# Shaping a nanobody against an archaeal CopG family protein

Our target is a ribbon-helix-helix protein of the CopG family, from Archaea. The site is mostly helical, with charged side chains alongside a patch of methionine, isoleucine and threonines.

Here is the target: MSKIISISMSEELLDGIDRIQRELGFSGRSEVIRAGIRMLMADSRERERLTGDISSILLLVHAQNVEDTVTEIKHQFEEVVSTHVHHHLREDKCLEILILSGDARRIKRLVEMFQTTGKMEYIKLIVP

And here is our starting nanobody: EVQLVESGGGLVQAGGSLRLSCVASGILDDDSAYAWYRQPPGNERDWVATILRGSTLYADSVKGRFTVSRDNAKNTLYLQMNSLEPEDTATYYCWDVKENIWGQGTLVTVSS

Folding the sequences together gives this model.
């Protein structure tokens, strides 16, 4: 049984949904939203299945004033961080690239630490 | 069904201290991150502190003044707030990240 809900969205996001609908051939806004949610659910399940020692790449984008928080988290998990590249982006934003190696549970906890702050504009864990 | 209940809020003078409690209806999961957030009047929720096993992390605005801890025997998380400022006035929430469960909140008012 389906439920109908109302969601507040910016005009910018709505324009993006309409563009995706047109470009990818979805039948309506609802189908675009459902497809996006299904993709997020699949990504979450894939991350949960990680076990043992893994190698991965963690990408973060954040405001420049968040850099001390990033450094503190990295220090607490330094045993899994083999390489860290910091790059300044436009508009006072930073890109962090972390090459991670070690126990998958520790790496998942590292990602959770970043997520709990609500300060990361983008978080992506890539497992090759 | 896990529930979180915050308590310990109230009115306190600037410079004072207060300890908030967050009681879980079940056993605190060692593998779950728990966070404190606060929502000042008329504003969005803002991150305060995180505890995950032996790791703690604090927002810059509270570092050195607030301490998060847990007591597994009591299934309780604590937020010790020292050197309180009027800007700390907010409703404080605890969050079980793994289960995505929020408490109902406890109001802290810091008067000048």
């Amino acid at each position: 049984m389906s439920k109908i809900i109302s969601i507040s969205m910016s005009e910018e996001l709505l324009d993006g949904i309409d563009r995706i609908q047109r470009e990818l051939g979805f039948s309506g806004r609802s189908e675009v939203i459902r497809a996006g949610i299904r993709m997020l659910m699949a990504d979450s399940r894939e991350r949960e299945r990680l076990t043992g020692d893994i190698s991965s790449i963690l990408l973060l984008v954040h405001a420049q004033n968040v850099e001390d928080t990033v450094t503190e988290i990295k220090h607490q998990f330094e045993e899994v961080v083999s390489t860290h590249v910091h790059h300044h982006l436009r508009e006072d934003k930073c890109l962090e690239i972390l090459i991670l190696s070690g126990d998958a549970r520790r790496i998942k906890r590292l990602v959770e630490m970043f997520q709990t702050t609500g300060k990361m504009e983008y978080i992506k864990l890539i497992v090759p | 069904e896990v529930q979180l209940v915050e308590s310990g809020g109230g009115l306190v003078q600037a410079g004072g201290s207060l300890r908030l409690s967050c009681v879980a209806s079940g056993i605190l999961d060692d593998d779950s991150a728990y966070a404190w957030y606060r929502q000042p009047p008329g504003n969005e929720r803002d991150w305060v502190a995180t505890i995950l096993r032996g790791s703690t992390l604090y927002a810059d605005s509270v570092k050195g003044r607030f301490t998060v801890s847990r007591d597994n025997a009591k299934n309780t998380l604590y937020l010790q707030m020292n050197s309180l400022e009027p800007e700390d006035t907010a409703t404080y929430y605890c969050w079980d990240v793994k289960e995505n469960i929020w408490g109902q909140g406890t109001l802290v008012t810091v008067s000048s």

Numbering runs sequentially along each chain, with no antibody scheme. All structures and outcomes are computed, not measured, and may be mistaken.

Let's walk around the interface. From the binder's CDR2, L52 and L57 lie against target M113, while T50 hydrogen-bonds to target T116. V97 in CDR3 meets that same threonine, and framework W47 rests on target T117. Binder D31, D46 and K63 form salt bridges with target R109, K119 and E72, respectively.

Each trial makes one or more swaps in the best design so far, which we'll call the parent.

## Trial 1: S32D

We begin in CDR1, putting a negative charge on S32, which has no lasting contact with the target.

The variant ranks about level with the parent, so we keep the parent. The aspartate finds no steady partner either, which probably explains why it matters so little.

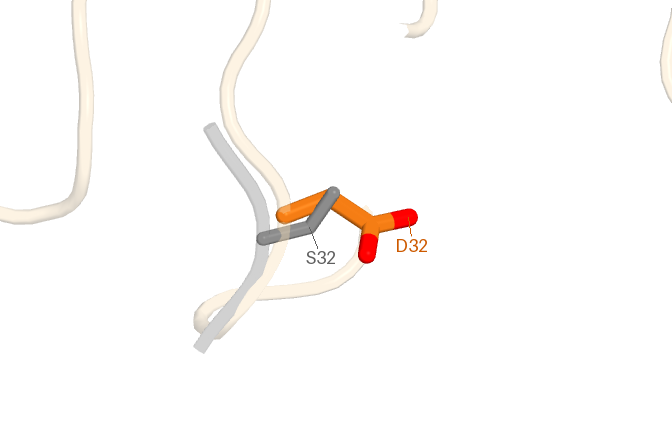
S32D, with no target residue near enough to draw; close-ups show old side chains in gray, new ones in orange and target residues in blue. Each close-up shows one of several predicted models, with close polar atoms joined by dashes; a bond that most other predictions lack is treated as absent in the text.

## Trial 2: R53G and L57H

Now a pair in CDR2. Binder R53 lies against target R109, and L57 nestles among target E72, I73 and M113.

This design scores far below the parent and cannot be placed reliably on the target. A polar histidine may suit the leucine's greasy patch poorly, but this trial alone cannot separate the swaps.

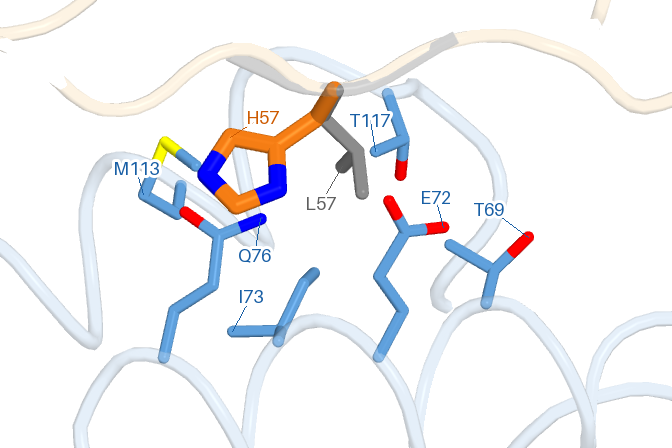
L57H, laid onto the parent's pose, with target T69, E72, I73, Q76, M113 and T117.

## Trial 3: V97L

In CDR3, V97 touches target T116. Leucine keeps it hydrophobic and adds a carbon.

The variant ranks higher and becomes the parent. L97 still meets T116 and now reaches target E112 and Q115, so the gain likely comes from covering more of the helix.

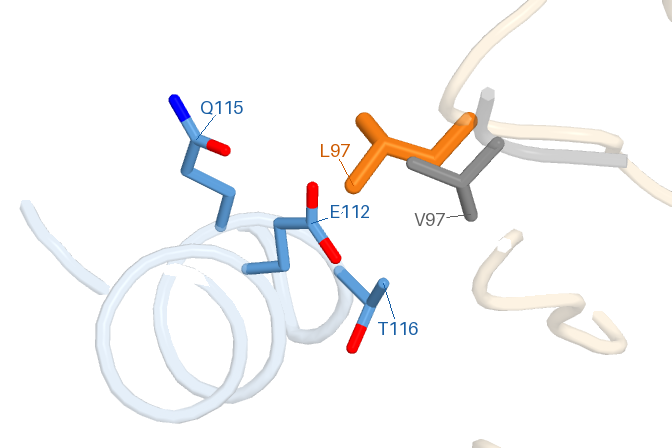
V97L beside target E112, Q115 and T116.

## Trial 4: L57A

Here we trim binder L57, which contacts target E72, I73 and M113, down to a methyl group.

The result ranks far lower, and no dependable binding arrangement emerges. Presumably alanine is too short to cover the isoleucine and methionine, and the loop loses a hydrophobic anchor.

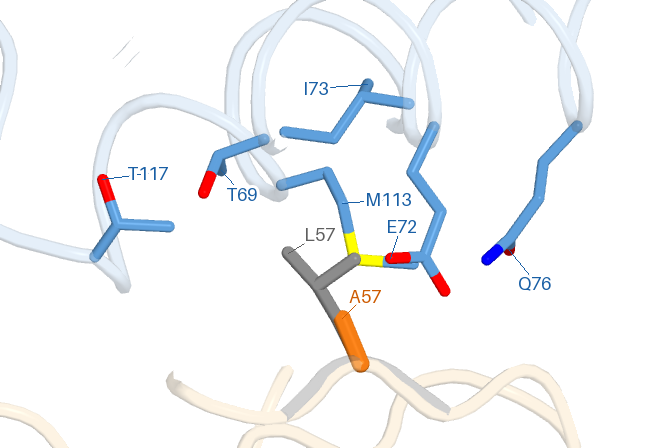
L57A, overlaid on the parent's pose, near target E72, I73 and M113.

## Trial 5: R53G

This time R53G comes alone. The binder's arginine leans on target R109, positive charge beside positive charge.

It scores above the parent, and we carry it forward. G53 makes no steady target contact, so the likely benefit is relief from repulsion, though added flexibility could help too. Looking back, L57H becomes the main suspect in trial 2.

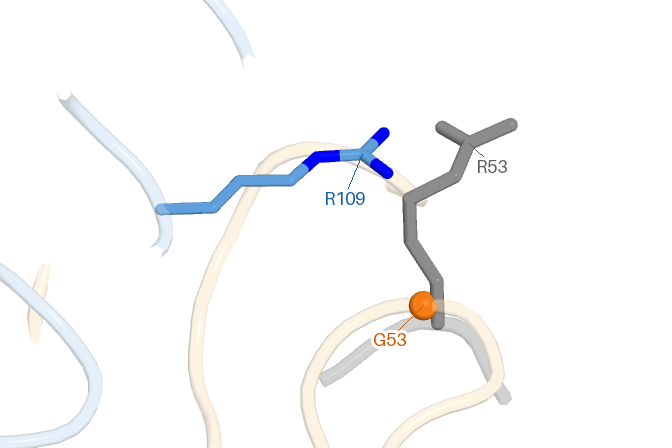
R53G next to target R109.

## Trial 6: A35L

A35, in CDR1, only grazes target T116. Leucine puts a larger hydrophobic group there.

The design falls far below the parent, with no trustworthy placement on the target. There may simply be no room: a residue can make little target contact and still be hemmed in by its neighbors.

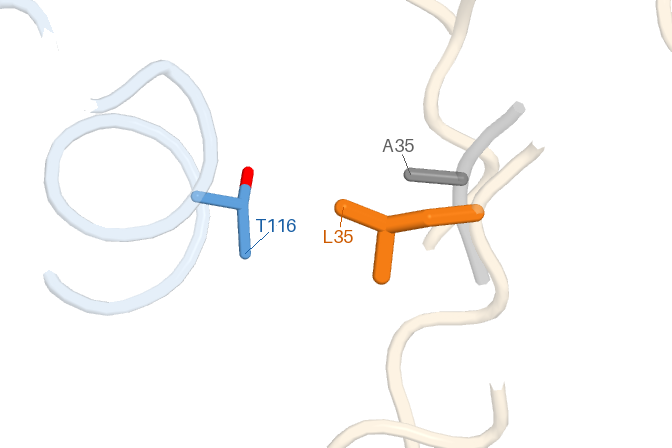
A35L with target T116.

## Trial 7: L52M and L97Q

Binder L52 lies against target R109 and M113, while L97 spans target E112, Q115 and T116. They become methionine and glutamine.

The ranking is essentially unchanged, and the parent stays. M52 keeps the same partners; Q97 touches T116 and hydrogen-bonds to the E112 backbone. Elsewhere, binder D31 gains a backbone hydrogen bond to R109, and binder Y37 loses its bond to the backbone of target G118. These gains and losses may cancel.

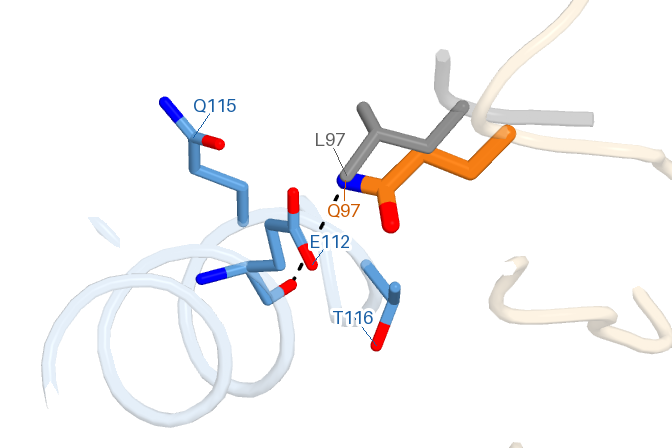
L97Q alongside target E112, Q115 and T116.

## Trial 8: A33T and T50D

Binder A33 brushes target E112 and T116. Binder T50 sits against target M113 and T116, hydrogen-bonding to the latter. We enlarge the first and make the second acidic.

Together they rank far lower, and the complex can't be modelled with confidence. Burying a carboxylate near E112 could be costly, as could crowding at 33; we can't apportion the blame.

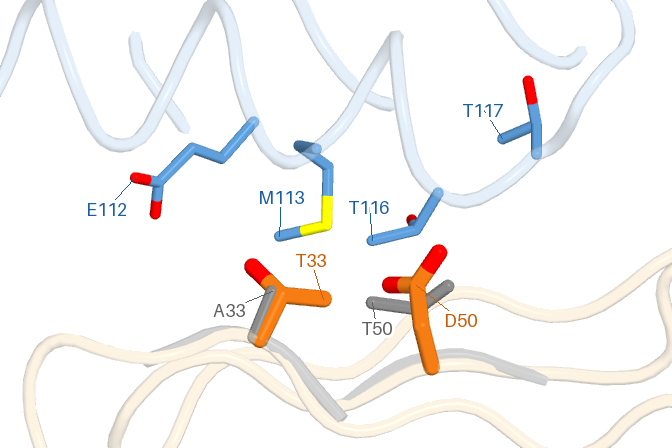
T50D and A33T, laid onto the parent's pose, with target E112, M113, T116 and T117.

## Trial 9: A35N and S55G

Both of these binder residues make only glancing contact: A35 with target T116, and S55 with target Q76, F77 and M113.

The variant scores far below the parent, and its position on the target is uncertain. Asparagine might crowd position 35, as we suspected of leucine, or glycine might loosen CDR2. Such light contacts don't settle it.

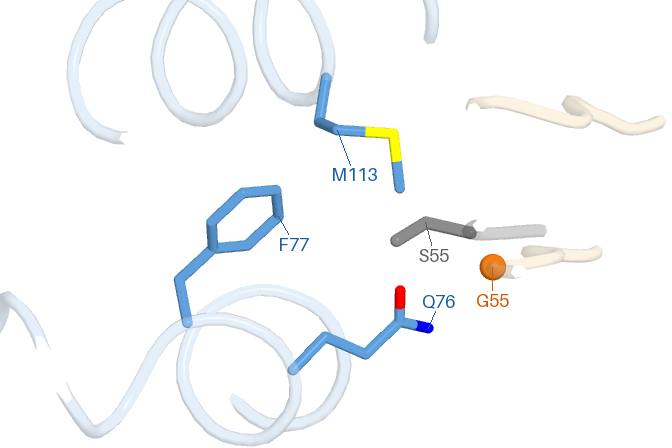
S55G near target Q76, F77 and M113.

## Trial 10: T50S and L52N

Binder T50, against target M113 and T116, loses a methyl but keeps its hydroxyl. Binder L52, against target R109 and M113, becomes an amide.

This pair ranks higher, giving us a new parent. S50 retains the hydrogen bond to T116, though not the packing. N52 still lies against R109 and M113, and adds hydrogen bonds to E112 and to the backbone and side chain of R109. That polar network plausibly suits this charged edge, but neither swap is tested alone.

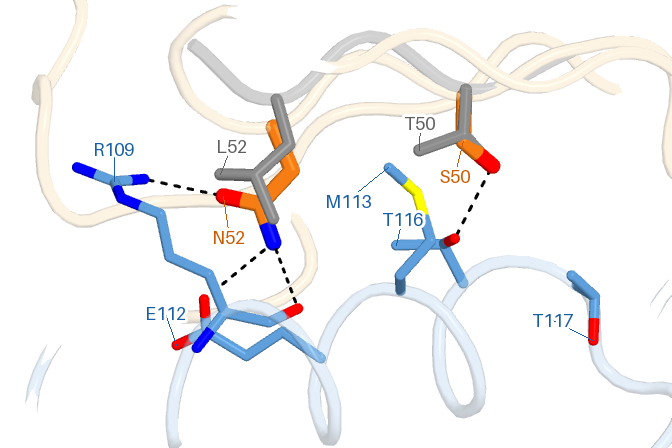
L52N and T50S with target R109, E112, M113, T116 and T117.

## Trial 11: N52L and L97A

Next, binder N52, hydrogen-bonded to target R109 and E112, returns to leucine. L97, lying across target E112, Q115 and T116, becomes alanine.

We end up far below the parent. L52 merely rests against R109, and A97 hardly reaches T116. Binder D30 and Y37 lose hydrogen bonds to target R109 and T117. New contacts from binder S55 to target Q76 and from L57 to target T69 apparently can't compensate. Either swap could contribute.

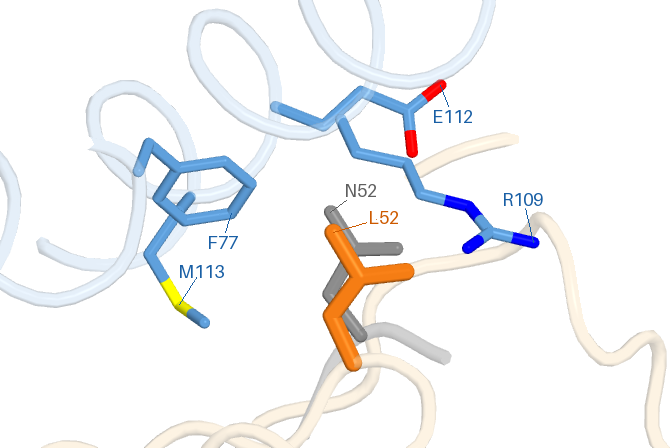
N52L among target F77, R109, E112 and M113.

## Trial 12: N52Y

Staying with binder N52, we exchange the small amide that links target R109 and E112 for an aromatic ring with a hydroxyl.

Tyrosine ranks lower. It contacts target R109, E112 and M113 and still hydrogen-bonds to E112, but the bonds to R109 vanish, including the one from binder D30's backbone. Extra bulk seems a poor substitute for them.

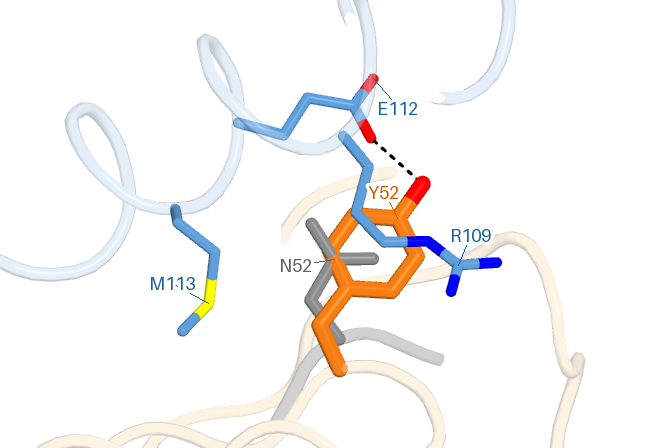
N52Y beside target R109, E112 and M113.

## Trial 13: W95Q

Over in CDR3, W95 rests against target T116. Glutamine is smaller, more flexible and more polar.

The swap scores far below the parent. Q95 holds no steady contact with the target. The broad ring probably supplies a surface for T116, and may also support the binder's own neighboring side chains.

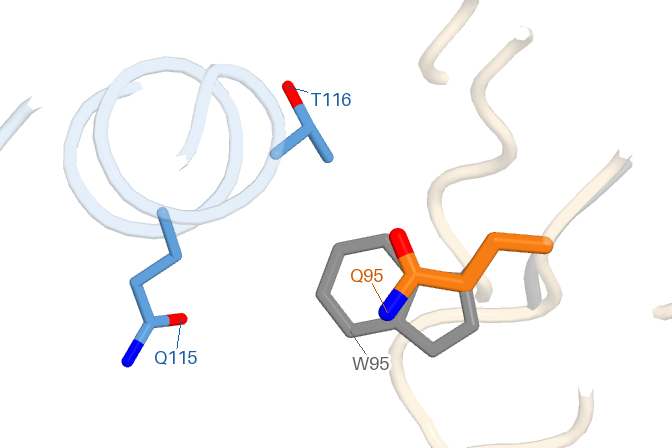
W95Q with target Q115 and T116.

## Trial 14: L97A

Now we take L97A by itself, shortening the binder side chain that covers target E112, Q115 and T116.

It ranks far lower. Alanine just skims T116, and binder Y37 loses its hydrogen bond to the backbone of target T117. So this swap is enough for a large drop even with N52 present, likely because it leaves the helix uncovered.

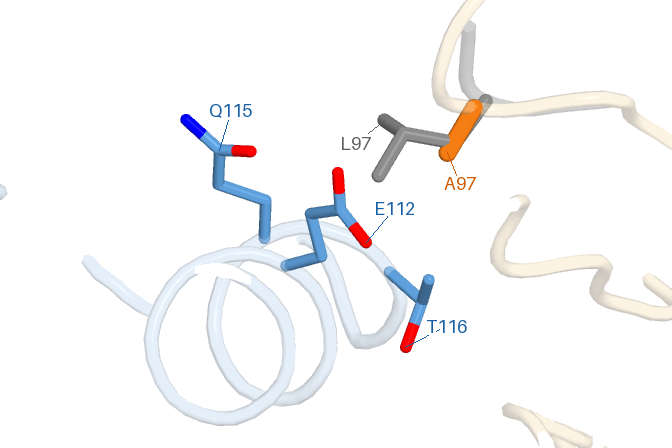
L97A facing target E112, Q115 and T116.

## Trial 15: T56H

T56, in CDR2, hydrogen-bonds through its backbone to target Q76. We make it histidine.

Variant and parent score about the same, and we keep threonine. H56 makes the same bond, although binder K63 loses its salt bridge to target E72. A contact made by the backbone probably leaves some freedom in the side chain.

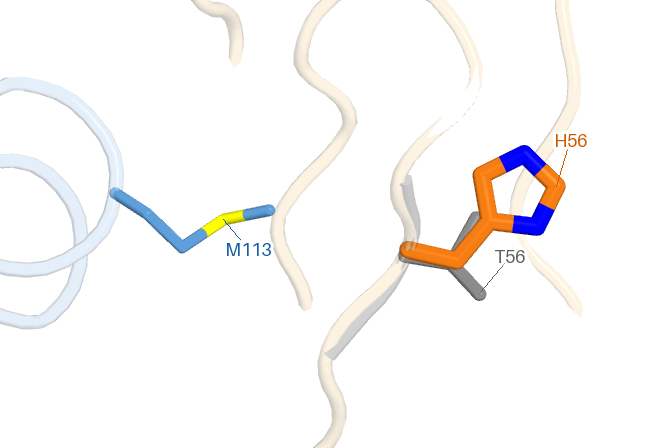
T56H with target M113.

## Trial 16: L97V

Binder L97, in contact with target E112, Q115 and T116, goes back to the starting valine.

That puts the design below the parent. V97 keeps Q115 and T116 but misses E112, and binder N52 loses its hydrogen bond to that glutamate. Binder A33 picks up contacts with E112, and S50 settles against T116, but leucine's reach appears to be worth more.

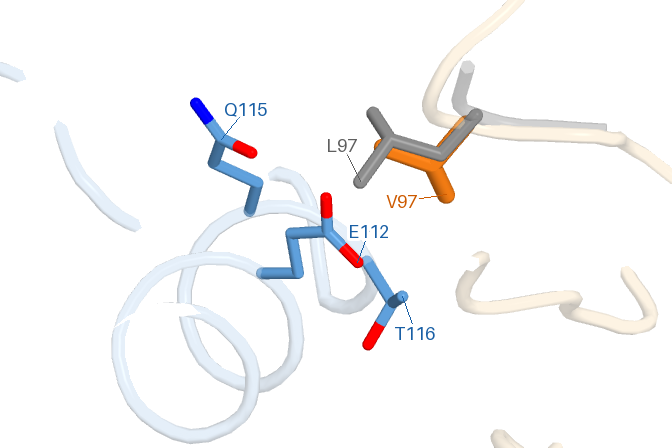
L97V next to target E112, Q115 and T116.

## Trial 17: G53P and S55N

In CDR2, G53 lightly touches target R109, while S55 skirts target Q76, F77, R106 and M113. They become proline and asparagine.

The pair ranks far lower, leaving no reliable complex to inspect. Proline forbids many backbone angles that glycine allows, so it may distort the turn, though the asparagine could also be responsible.

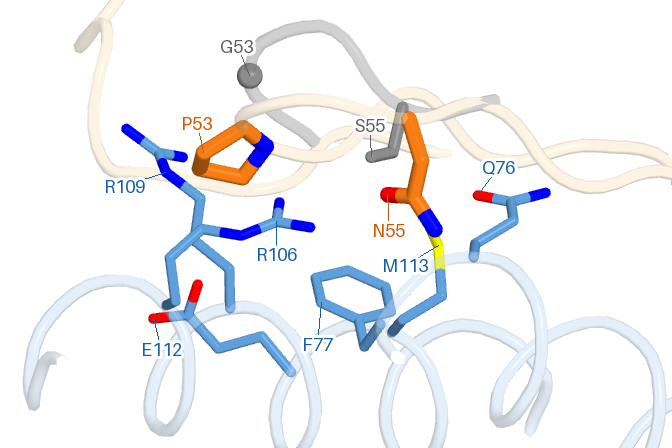
S55N and G53P, overlaid on the parent's pose, with target Q76, F77, R106, R109, E112 and M113.

## Trial 18: L97W

What about tryptophan at binder position 97, where leucine meets target E112, Q115 and T116?

It scores below the parent. W97 touches the very same residues, so the contacts don't explain the drop. Perhaps a large, rigid ring fits this surface less comfortably than a medium-length chain.

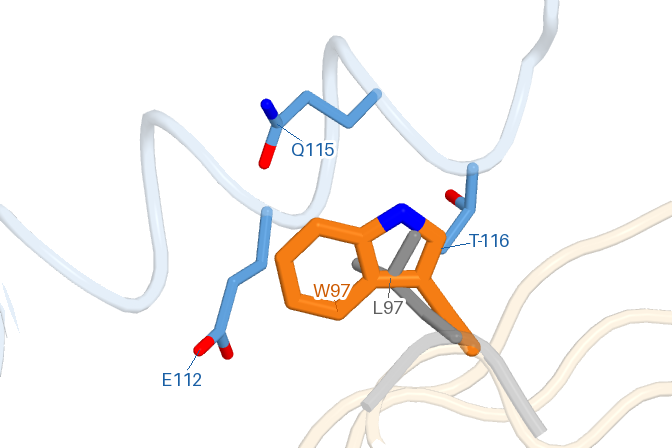
L97W against target E112, Q115 and T116.

## Trial 19: A33K

A33, in CDR1, makes faint contact with target E112 and T116. Lysine brings length and a positive charge.

This variant ranks far lower. K33 does lie against E112 and form a salt bridge with it, but binder N52 loses its hydrogen bond to the backbone of target R109 and its packing against R109 and M113. The lysine seems to win its partner by disturbing a more valuable neighbor.

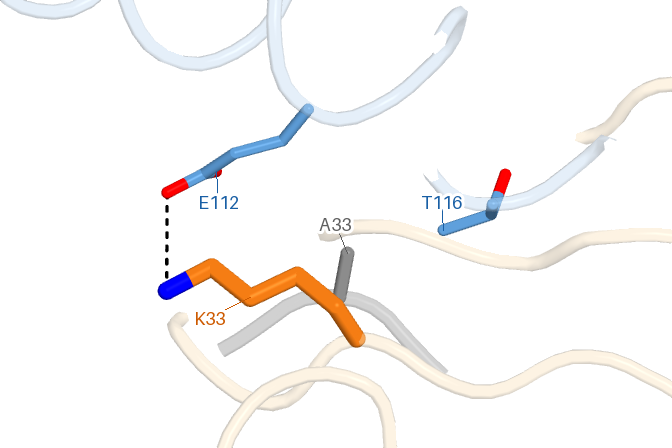
A33K near target E112 and T116.

## The final design: T50S, L52N, R53G and V97L

Our best design comes from trial 10, and it ranks far higher than the start.

Here is its sequence: EVQLVESGGGLVQAGGSLRLSCVASGILDDDSAYAWYRQPPGNERDWVASINGGSTLYADSVKGRFTVSRDNAKNTLYLQMNSLEPEDTATYYCWDLKENIWGQGTLVTVSS

Its interface is predicted with confidence. Around the swapped residues, binder Y37 hydrogen-bonds to the target backbone at T116, T117 and G118, and W47 rests on target T69 and T117. Binder D31 now pairs with target R105, while the D46 and K63 salt bridges remain. Binder D60 still sits near the like charge of target D68, which no trial addresses.

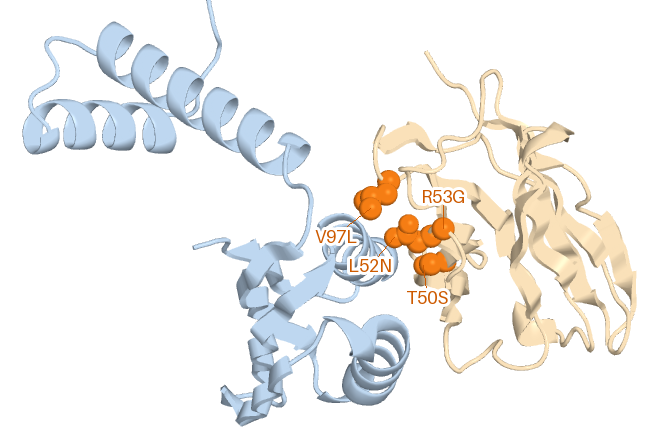
The whole final complex, with the target pale blue, the binder pale orange and side chains that differ from the start as orange spheres.

## What this target wants from a binder

The predictions favor hydrophobic cover from three binder positions: leucine at 57 against target I73 and M113, tryptophan at 95 against T116, and leucine at 97 across E112, Q115 and T116. Medium length seems to matter at 97. Alanine, valine and tryptophan all rank lower, while glutamine holds level when paired with L52M.

In CDR2, they favor small polar side chains: serine at 50, bonding to target T116, together with asparagine at 52, bonding to target R109 and E112. At 53, next to R109, glycine is preferred over arginine. Positions 32 and 56 tolerate the swaps tried.

As for what to avoid, the predictions argue against shrinking binder L57 or W95, against tyrosine at 52, and against enlarging the alanines at 33 and 35, even when lysine at 33 gains a salt bridge. Aspartate at 50, proline at 53, histidine at 57 and replacements for S55 also deserve caution, though each appears only in a paired swap.